# Mutational analysis of a minibinder against an ArsR family regulator

The target is a bacterial ArsR family transcriptional regulator.

Target sequence: MSQKTMQYLRKAIPAFTMLQDESRQDLLMLLFDKGEMTVNQLTDHMSLSRPTVSHHLKLLYSADLVTYRKDGKERYYSICLEEALIILKDLVHSIEEDLK

Starting minibinder: DDEDEDEDEDERRRRRRILEFAFRSLMREIVEVIKKILKQIEKRREEGDEDSEEGRRRLRGLLRRLLRLLRELIEVVEAMRESQ

The two are predicted to dock like this:
């Protein structure tokens, strides 16, 4: 396995590992299913406190899996599929080169 | 008119549930394969050349499996993007 593939895996492994958490999966799926949502709206669908939901969103944001836009004082979170695709396609390409 | 719109919305919701299930399932399988790859890399480093040909074959098999799963995940994520 090449150094390049190891680097891509090291970059992707934290995101995959973070997404094993059921609450973070639920948050992503809510955003996929319902579109943009605020922290309060997301919390209404969860059995978690608002600070806990906010913490999960910060982790997803730092992994480029969600983004937000501001409208006044509210943050509207959405799933970030373009960045996920870039990461996945880069990893696929690196593995394809290793298997040649 | 209203019945046609309801059927279209039900079909969209069903597709989204299928995509959600596929996404969750692929995430689990991918992490499991990555763990096996990391374990195989550690094993080969510890055992040296004596198992290197079998170890190389096993690692290539795991990489092929990971590649298939990643391609499936890309298809799922692309379908998710299109459904938005």
């Amino acid at each position: 396995m090449s150094q390049k593939t190891m680097q891509y895996l090291r970059k992707a492994i934290p995101a995959f590992t973070m997404l094993q958490d059921e609450s973070r999966q639920d948050l992503l799926m809510l955003l996929f299913d319902k579109g943009e949502m605020t922290v309060n709206q997301l919390t209404d669908h969860m059995s978690l406190s608002r600070p806990t939901v906010s913490h999960h969103l910060k982790l997803l944001y730092s992994a480029d899996l969600v983004t937000y836009r501001k409208d006044g004082k509210e943050r509207y979170y959405s799933i970030c599929l373009e960045e996920a695709l870039i990461i996945l396609k880069d990893l696929v390409h690196s593995i394809e080169e290793d298997l040649k | 008119d209203d019945e046609d719109e309801d059927e279209d919305e039900d079909e969209r919701r069903r597709r989204r549930r299928i995509l959600e299930f596929a996404f969750r399932s692929l995430m689990r399988e991918i992490v499991e394969v990555i763990k096996k790859i990391l374990k195989q890399i550690e094993k080969r480093r510890e055992e040296g050349d004596e198992d290197s040909e079998e170890g190389r074959r096993r690692l290539r098999g795991l990489l092929r499996r990971l590649l298939r799963l990643l391609r499936e995940l890309i298809e799922v994520v692309e379908a998710m993007r299109e459904s938005q």

Nothing here was measured: all structures and effects on binding are model predictions.

## Leu73→Phe/Met80→Phe

In the starting design, the initial reference, Leu73 and Met80 lie on the second helix, touching target Leu88 and target Phe32 and Leu81, respectively. The predicted effect on binding is neutral. Phe73 adds target Phe16, while Phe80 keeps only Phe32, so gains and losses may cancel. Neither mutation is kept.

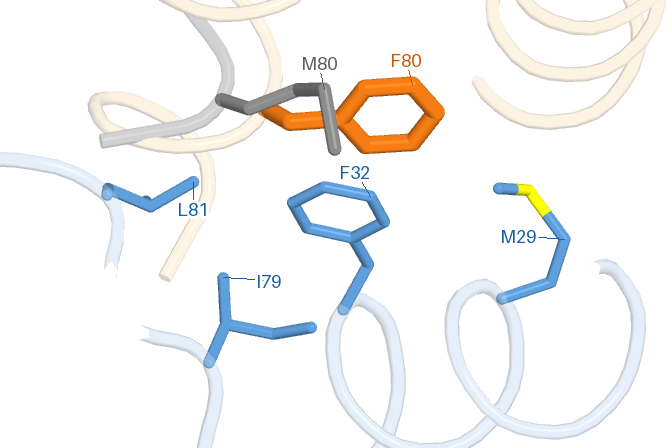
Met80→Phe beside target Met29, Phe32, Ile79 and Leu81, with old side chains gray, new ones orange and target residues blue in all close-ups. In every panel, a dashed line is a polar contact in that particular model; the text goes by what most predictions agree on, which may be fewer bonds.

## Arg24→Ile/Leu63→Phe/Met80→Ser

Arg24, on the binder's first helix, hydrogen-bonds to target Gln25 and forms a salt bridge with Asp26. Leu63 touches target Leu99, and Met80 target Phe32 and Leu81. Predicted binding moves sharply downward, and no reliable complex emerges. Isoleucine cannot make arginine's polar bonds and serine offers little nonpolar surface, but the three mutations cannot be separated.

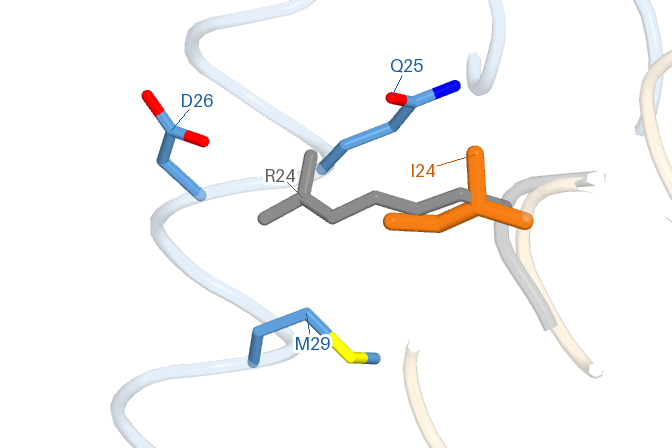
Arg24→Ile laid onto the reference pose, with target Gln25, Asp26 and Met29.

## Leu73→Val/Ile74→Arg

Both binder residues contact target Leu88, and Ile74 also meets Lys89 and Val92. Against the reference, the variant loses heavily on predicted affinity. Its placement is uncertain. Valine may underfill the site, while arginine would bring positive charge to a greasy patch beside a lysine.

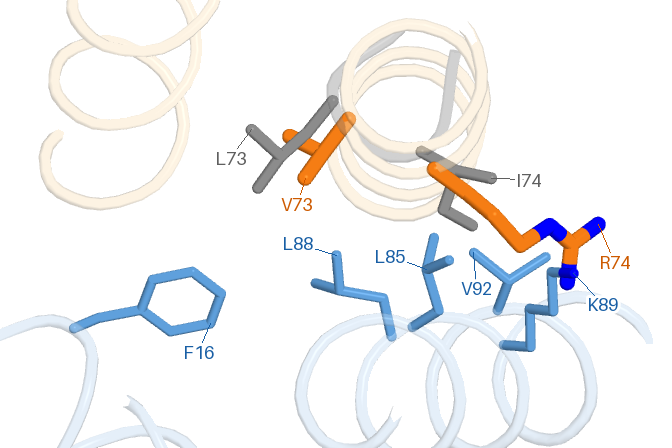
Ile74→Arg/Leu73→Val laid onto the reference pose, with target Phe16, Leu85, Leu88, Lys89 and Val92.

## Ile30→Ala/Val77→Asp

Binder Ile30 rests on target Phe16, and Val77 on target Leu81 and Leu85. Modelled engagement of the target wanes greatly, leaving no trustworthy pose. Alanine removes packing surface, and a carboxylate among leucines would be costly to strip of water; either could be responsible.

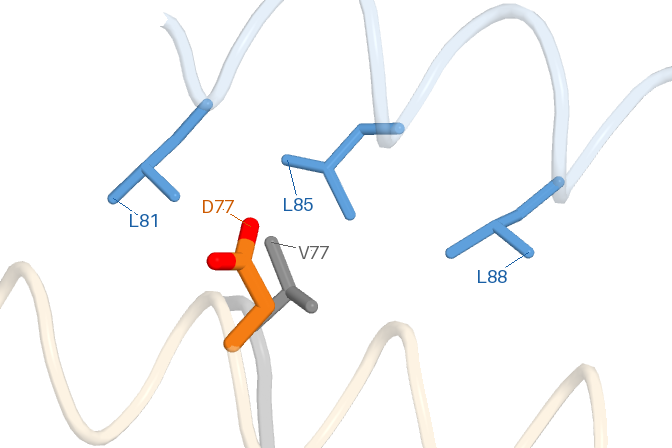
Val77→Asp laid onto the reference pose, with target Leu81, Leu85 and Leu88.

## Arg24→Tyr/Met80→Asn/Gln84→Tyr

Arg24 bonds to target Gln25 and Asp26, Met80 contacts target Phe32 and Leu81, and the binder's terminal Gln84 only grazes that second patch. These mutations produce much looser predicted binding, without a dependable pose. Losing Arg24 and placing a short polar residue at 80 again occur together, so either remains a plausible cause.

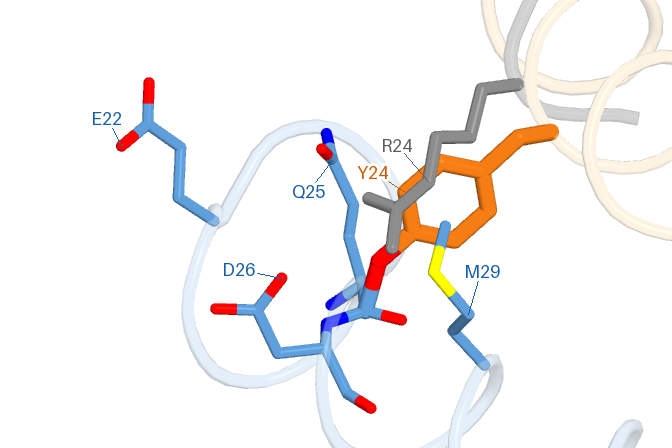
Arg24→Tyr with target Glu22, Gln25, Asp26 and Met29.

## Arg16→Leu/Arg71→Lys

Binder Arg16 lies against target Phe32, and Arg71 pairs with target Glu96. The computed effect on binding is essentially nil. Leu16 shifts to target Asp33, which gains a salt bridge from binder Arg12. Lys71 retains the Glu96 pairing, suggesting that either cation serves. The reference stands.

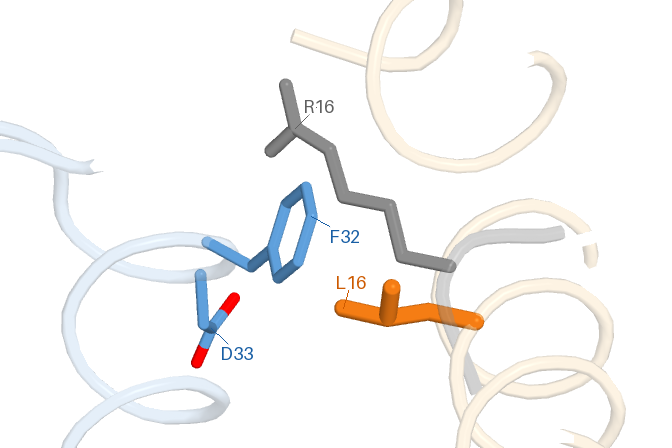
Arg16→Leu with target Phe32 and Asp33.

## Leu63→Ile/Leu67→Gln

On the second helix, Leu63 touches target Leu99, and Leu67 covers target Val92, Ile95 and Glu96. The predicted direction of binding is steeply downward. Ile63 contacts target Met1 instead, while Gln67 hydrogen-bonds to Glu96 but leaves Val92 and Ile95. The new bond apparently cannot repay the lost hydrophobic packing.

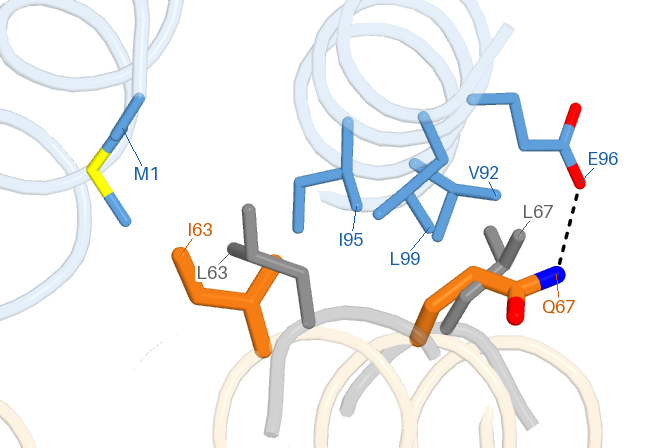
Leu67→Gln/Leu63→Ile with target Met1, Val92, Ile95, Glu96 and Leu99.

## Arg56→Glu/Gln84→Met

Arg56, on the second helix, has no persistent target contact, and Gln84 merely brushes target Leu31, Phe32, Ile79 and Leu81. The variant wins on predicted affinity and becomes the reference. Met84 settles against Phe32 and Ile79, while Glu56 stays off the interface. A flexible nonpolar side chain covering this patch is the likelier explanation, although the charge reversal may contribute.

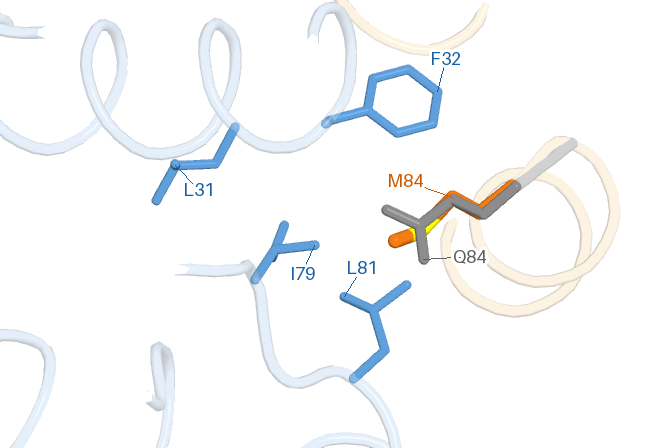
Gln84→Met with target Leu31, Phe32, Ile79 and Leu81.

## Glu20→His/Met27→Glu

On the first helix, Glu20 touches target Met29, while Met27 packs against target Phe16 and Leu19 and makes a backbone hydrogen bond with Gln20. Predicted engagement persists about unchanged. His20 keeps Met29, and Glu27 preserves the packing while hydrogen-bonding to target Gln25, which may be why its charge is tolerated. Neither is adopted.

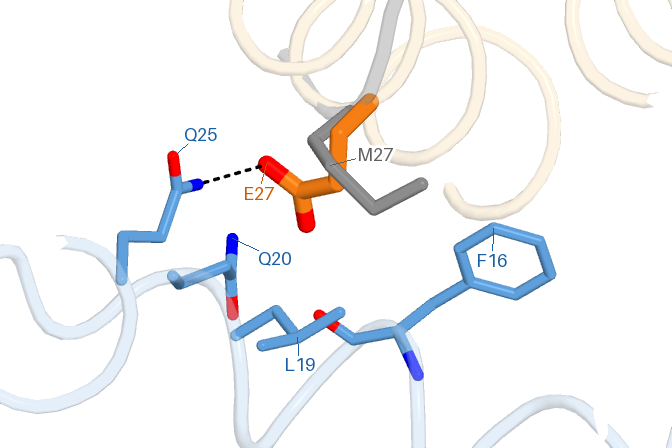
Met27→Glu with target Phe16, Leu19, Gln20 and Gln25.

## Arg64→Gln/Met80→Gln/Arg81→Leu

Binder Arg64 contacts target Leu99, Met80 contacts target Phe32, and Arg81 pairs with target Glu82 while touching Leu85. The mutations produce equivalent predicted binding and are set aside. Both glutamines keep the old contacts, and the binder's new Leu81 turns to Phe32. The Glu82 salt bridge seems dispensable, and position 80 can accept a longer polar residue.

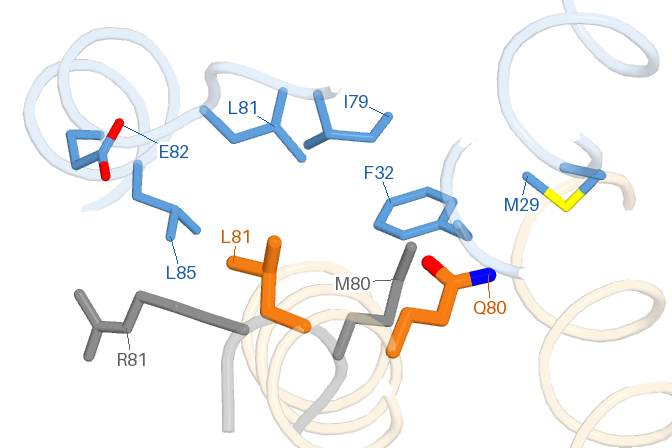
Arg81→Leu/Met80→Gln with target Met29, Phe32, Ile79, Leu81, Glu82 and Leu85.

## Arg16→Phe/Val31→Asn/Arg68→Lys

Binder Arg16 touches target Phe32 and hydrogen-bonds to the Asp33 backbone. Val31 rests on target Phe16 and Gln20, and Arg68 has no stable partner. The predicted effect is favorable, and all three mutations enter the reference.

The binder's new Phe16 spans target Met29, Phe32 and Asp33, and binder Arg12 pairs with Asp33. Asn31 keeps valine's contacts and adds a hydrogen bond to the backbone of target Phe16, while Lys68 remains unengaged. Broader aromatic packing and the new polar bonds may all help, but no mutation is isolated.

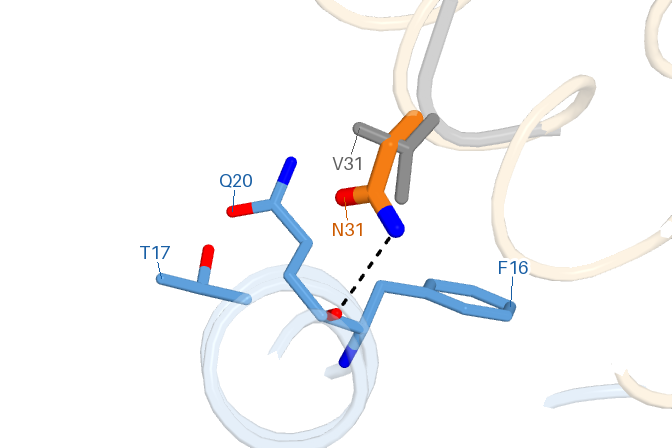
Val31→Asn with target Phe16, Thr17 and Gln20.

## Ile34→Val/Arg45→Glu/Leu70→Lys

Binder Ile34 contacts target Leu9, Ile13 and Phe16, and Leu70 contacts target Phe16, Leu91 and Val92; Arg45 has no lasting contact. Computed binding falls markedly. Val34 scarcely reaches Leu9 and Ile13, Glu45 stays unengaged, and Asn31 loses its backbone bond. Lys70 sits among target Phe16, Leu88 and Leu91, so a buried charge probably compounds the thinner packing.

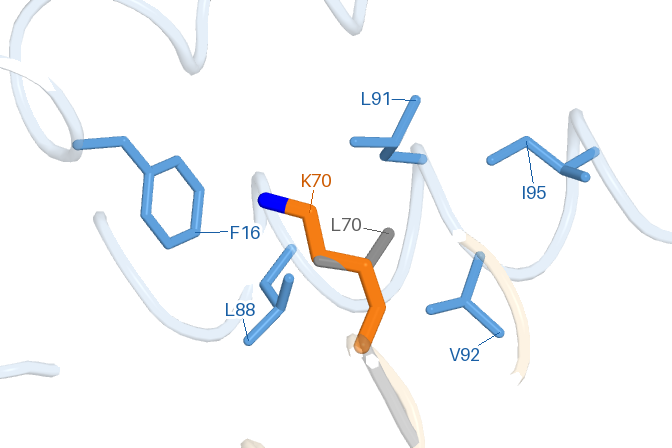
Leu70→Lys with target Phe16, Leu88, Leu91, Val92 and Ile95.

## Glu20→Thr/Arg60→Ile/Arg81→Ile

Binder Glu20 touches target Met29. Arg60 leans on target Leu99 and hydrogen-bonds to the backbone there and at Asp98, while Arg81 meets target Glu82 and Leu85. The variant ties on predicted affinity and is not retained. Thr20 adds target Phe32, Ile60 only skims Leu99, and Ile81 moves to target Leu81. New packing may offset the lost polar bonds, or those bonds may contribute little.

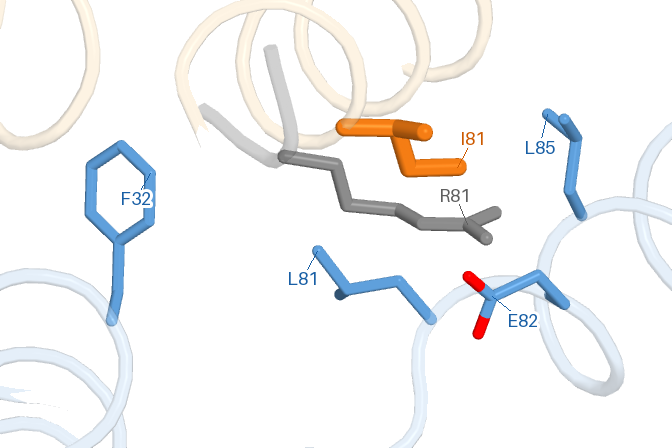
Arg81→Ile with target Phe32, Leu81, Glu82 and Leu85.

## Phe16→Leu/Ile30→Leu/Leu66→Met

Binder Phe16 covers target Met29, Phe32 and Asp33; Ile30 touches the target's own Phe16, and Leu66 target Ile95. Modelled engagement holds steady, as does the reference. Leu16 gives up Met29, Leu30 keeps its contact, and Met66 adds target Leu9. Binder Asn31 loses its backbone bond, so neither that bond nor the ring at 16 appears essential in this combination.

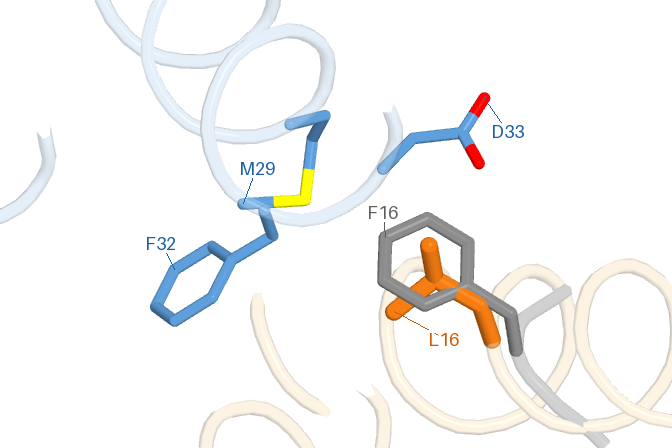
Phe16→Leu with target Met29, Phe32 and Asp33.

## Ile41→Val/Gly55→Ala/Met80→Leu

Binder Ile41 contacts target Met1 and Met6, Gly55 has no regular partner, and Met80 contacts target Met29 and Phe32. These mutations give comparable predicted binding and are dropped. Val41 keeps Met6, Leu80 keeps Phe32, and Ala55 remains clear of the target. Binder Ile37 picks up Met1, perhaps compensating for the shorter valine.

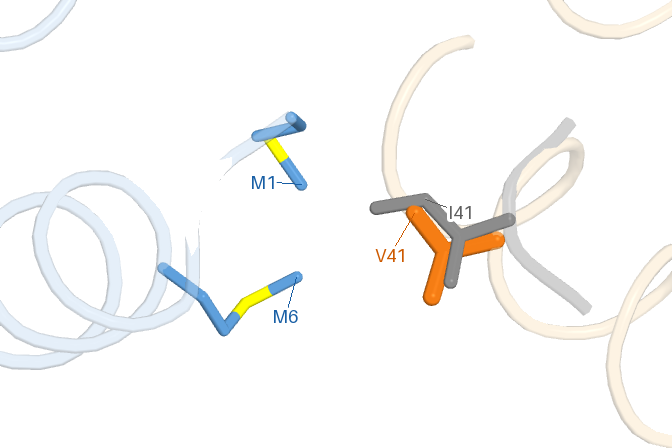
Ile41→Val with target Met1 and Met6.

## Met27→Val/Met80→Leu

Binder Met27 rests on target Phe16 and Leu19, and Met80 on target Met29 and Phe32. The expected effect on binding is negligible, and neither mutation is kept. Val27 retains only Leu19 and Leu80 only Phe32, while binder Asn31 gains a hydrogen bond to target Gln20. Methionine's full reach seems unnecessary at either site.

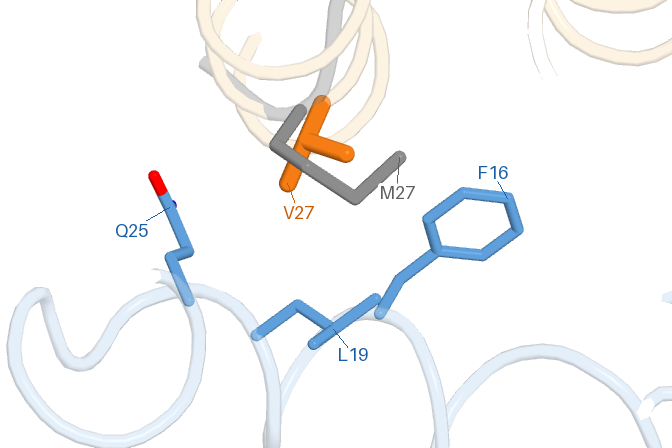
Met27→Val with target Phe16, Leu19 and Gln25.

## Ile41→Val/Leu67→Ala/Met80→Leu

Binder Leu67 covers target Val92, Ile95 and Glu96, while Ile41 meets target Met1 and Met6, and Met80 target Met29 and Phe32. Predicted binding moves neither up nor down, leaving the reference in place. Ala67 holds only Ile95, Val41 only Met6, and Leu80 only Phe32. Since position 67 tolerates shrinking, the earlier Leu63→Ile/Leu67→Gln loss may reflect glutamine's polarity or the change at 63.

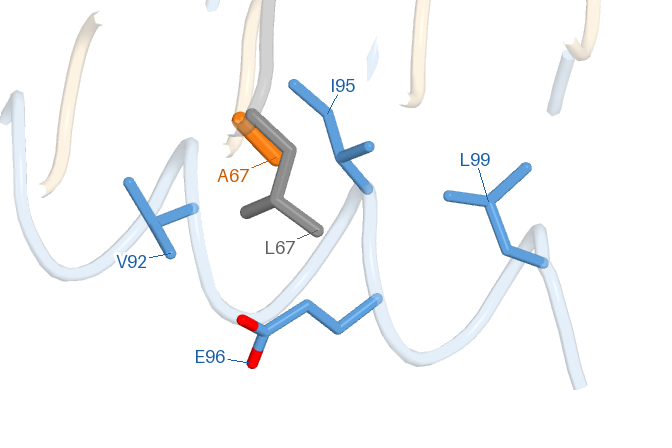
Leu67→Ala with target Val92, Ile95, Glu96 and Leu99.

## Arg28→Pro/Arg81→Met

Arg28, on the first helix, makes no sustained target contact; Arg81 pairs with target Glu82 and touches Leu85. The variant matches the reference in predicted affinity and is not adopted. Met81 trades the salt bridge for packing on target Leu81 and Leu85, and Pro28 stays off the interface. Proline usually disturbs helices, and the contacts do not explain its tolerance here.

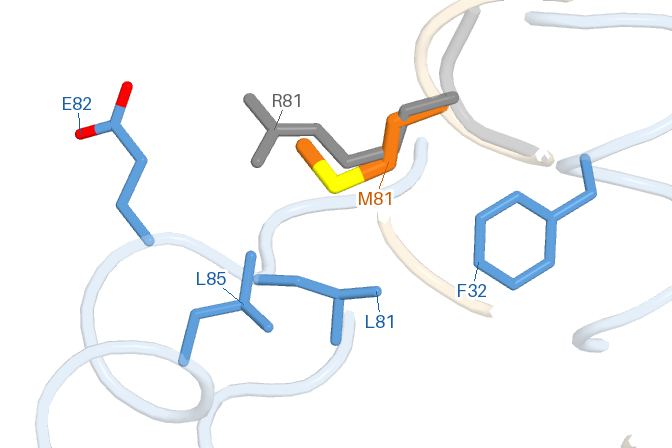
Arg81→Met with target Phe32, Leu81, Glu82 and Leu85.

## The resulting design and the target's preferences

The best design carries Arg16→Phe/Val31→Asn/Arg56→Glu/Arg68→Lys/Gln84→Met. It has a confidently modelled interface and is predicted to bind better than the start.

Final sequence: DDEDEDEDEDERRRRFRILEFAFRSLMREINEVIKKILKQIEKRREEGDEDSEEGERRLRGLLRRLLKLLRELIEVVEAMRESM

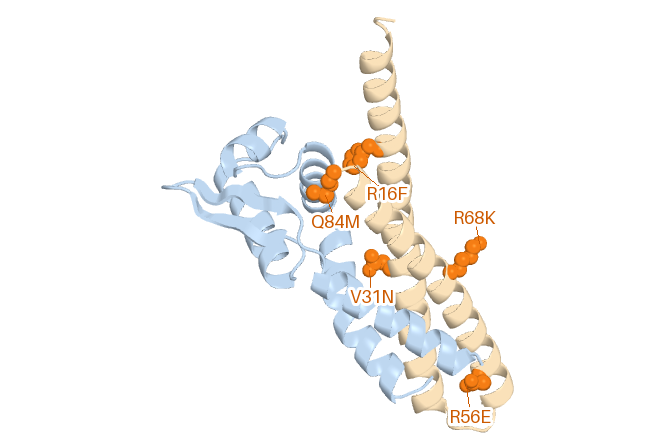
The whole final complex, with the target pale blue, the binder pale orange and side chains differing from the start as orange spheres.

The predictions favor a continuous hydrophobic face across both binder helices. Positions 30, 34, 70, 73, 74 and 77 appear to carry its core, placing nonpolar side chains against target Ile13, Phe16, Leu85, Leu88 and Leu91. Leucine at 63 is worth preserving near target Ile95, as both replacements occur in variants with much weaker predicted binding.

Around target Phe32, the predictions favor methionine at binder position 84 and a sizeable hydrophobe at 16. Arg24, facing target Gln25 and Asp26, is the polar contact most worth keeping. Asparagine suits position 31, and either arginine or lysine at 71 complements target Glu96. Positions 20, 27, 41, 60, 64 and 81 are more permissive.

Because mutations were combined, these individual roles remain inferences. The predictions chiefly disfavor charge at binder positions 70, 74 and 77, especially alongside smaller core residues, and they argue for caution with glutamine at 67 or short polar side chains at 80.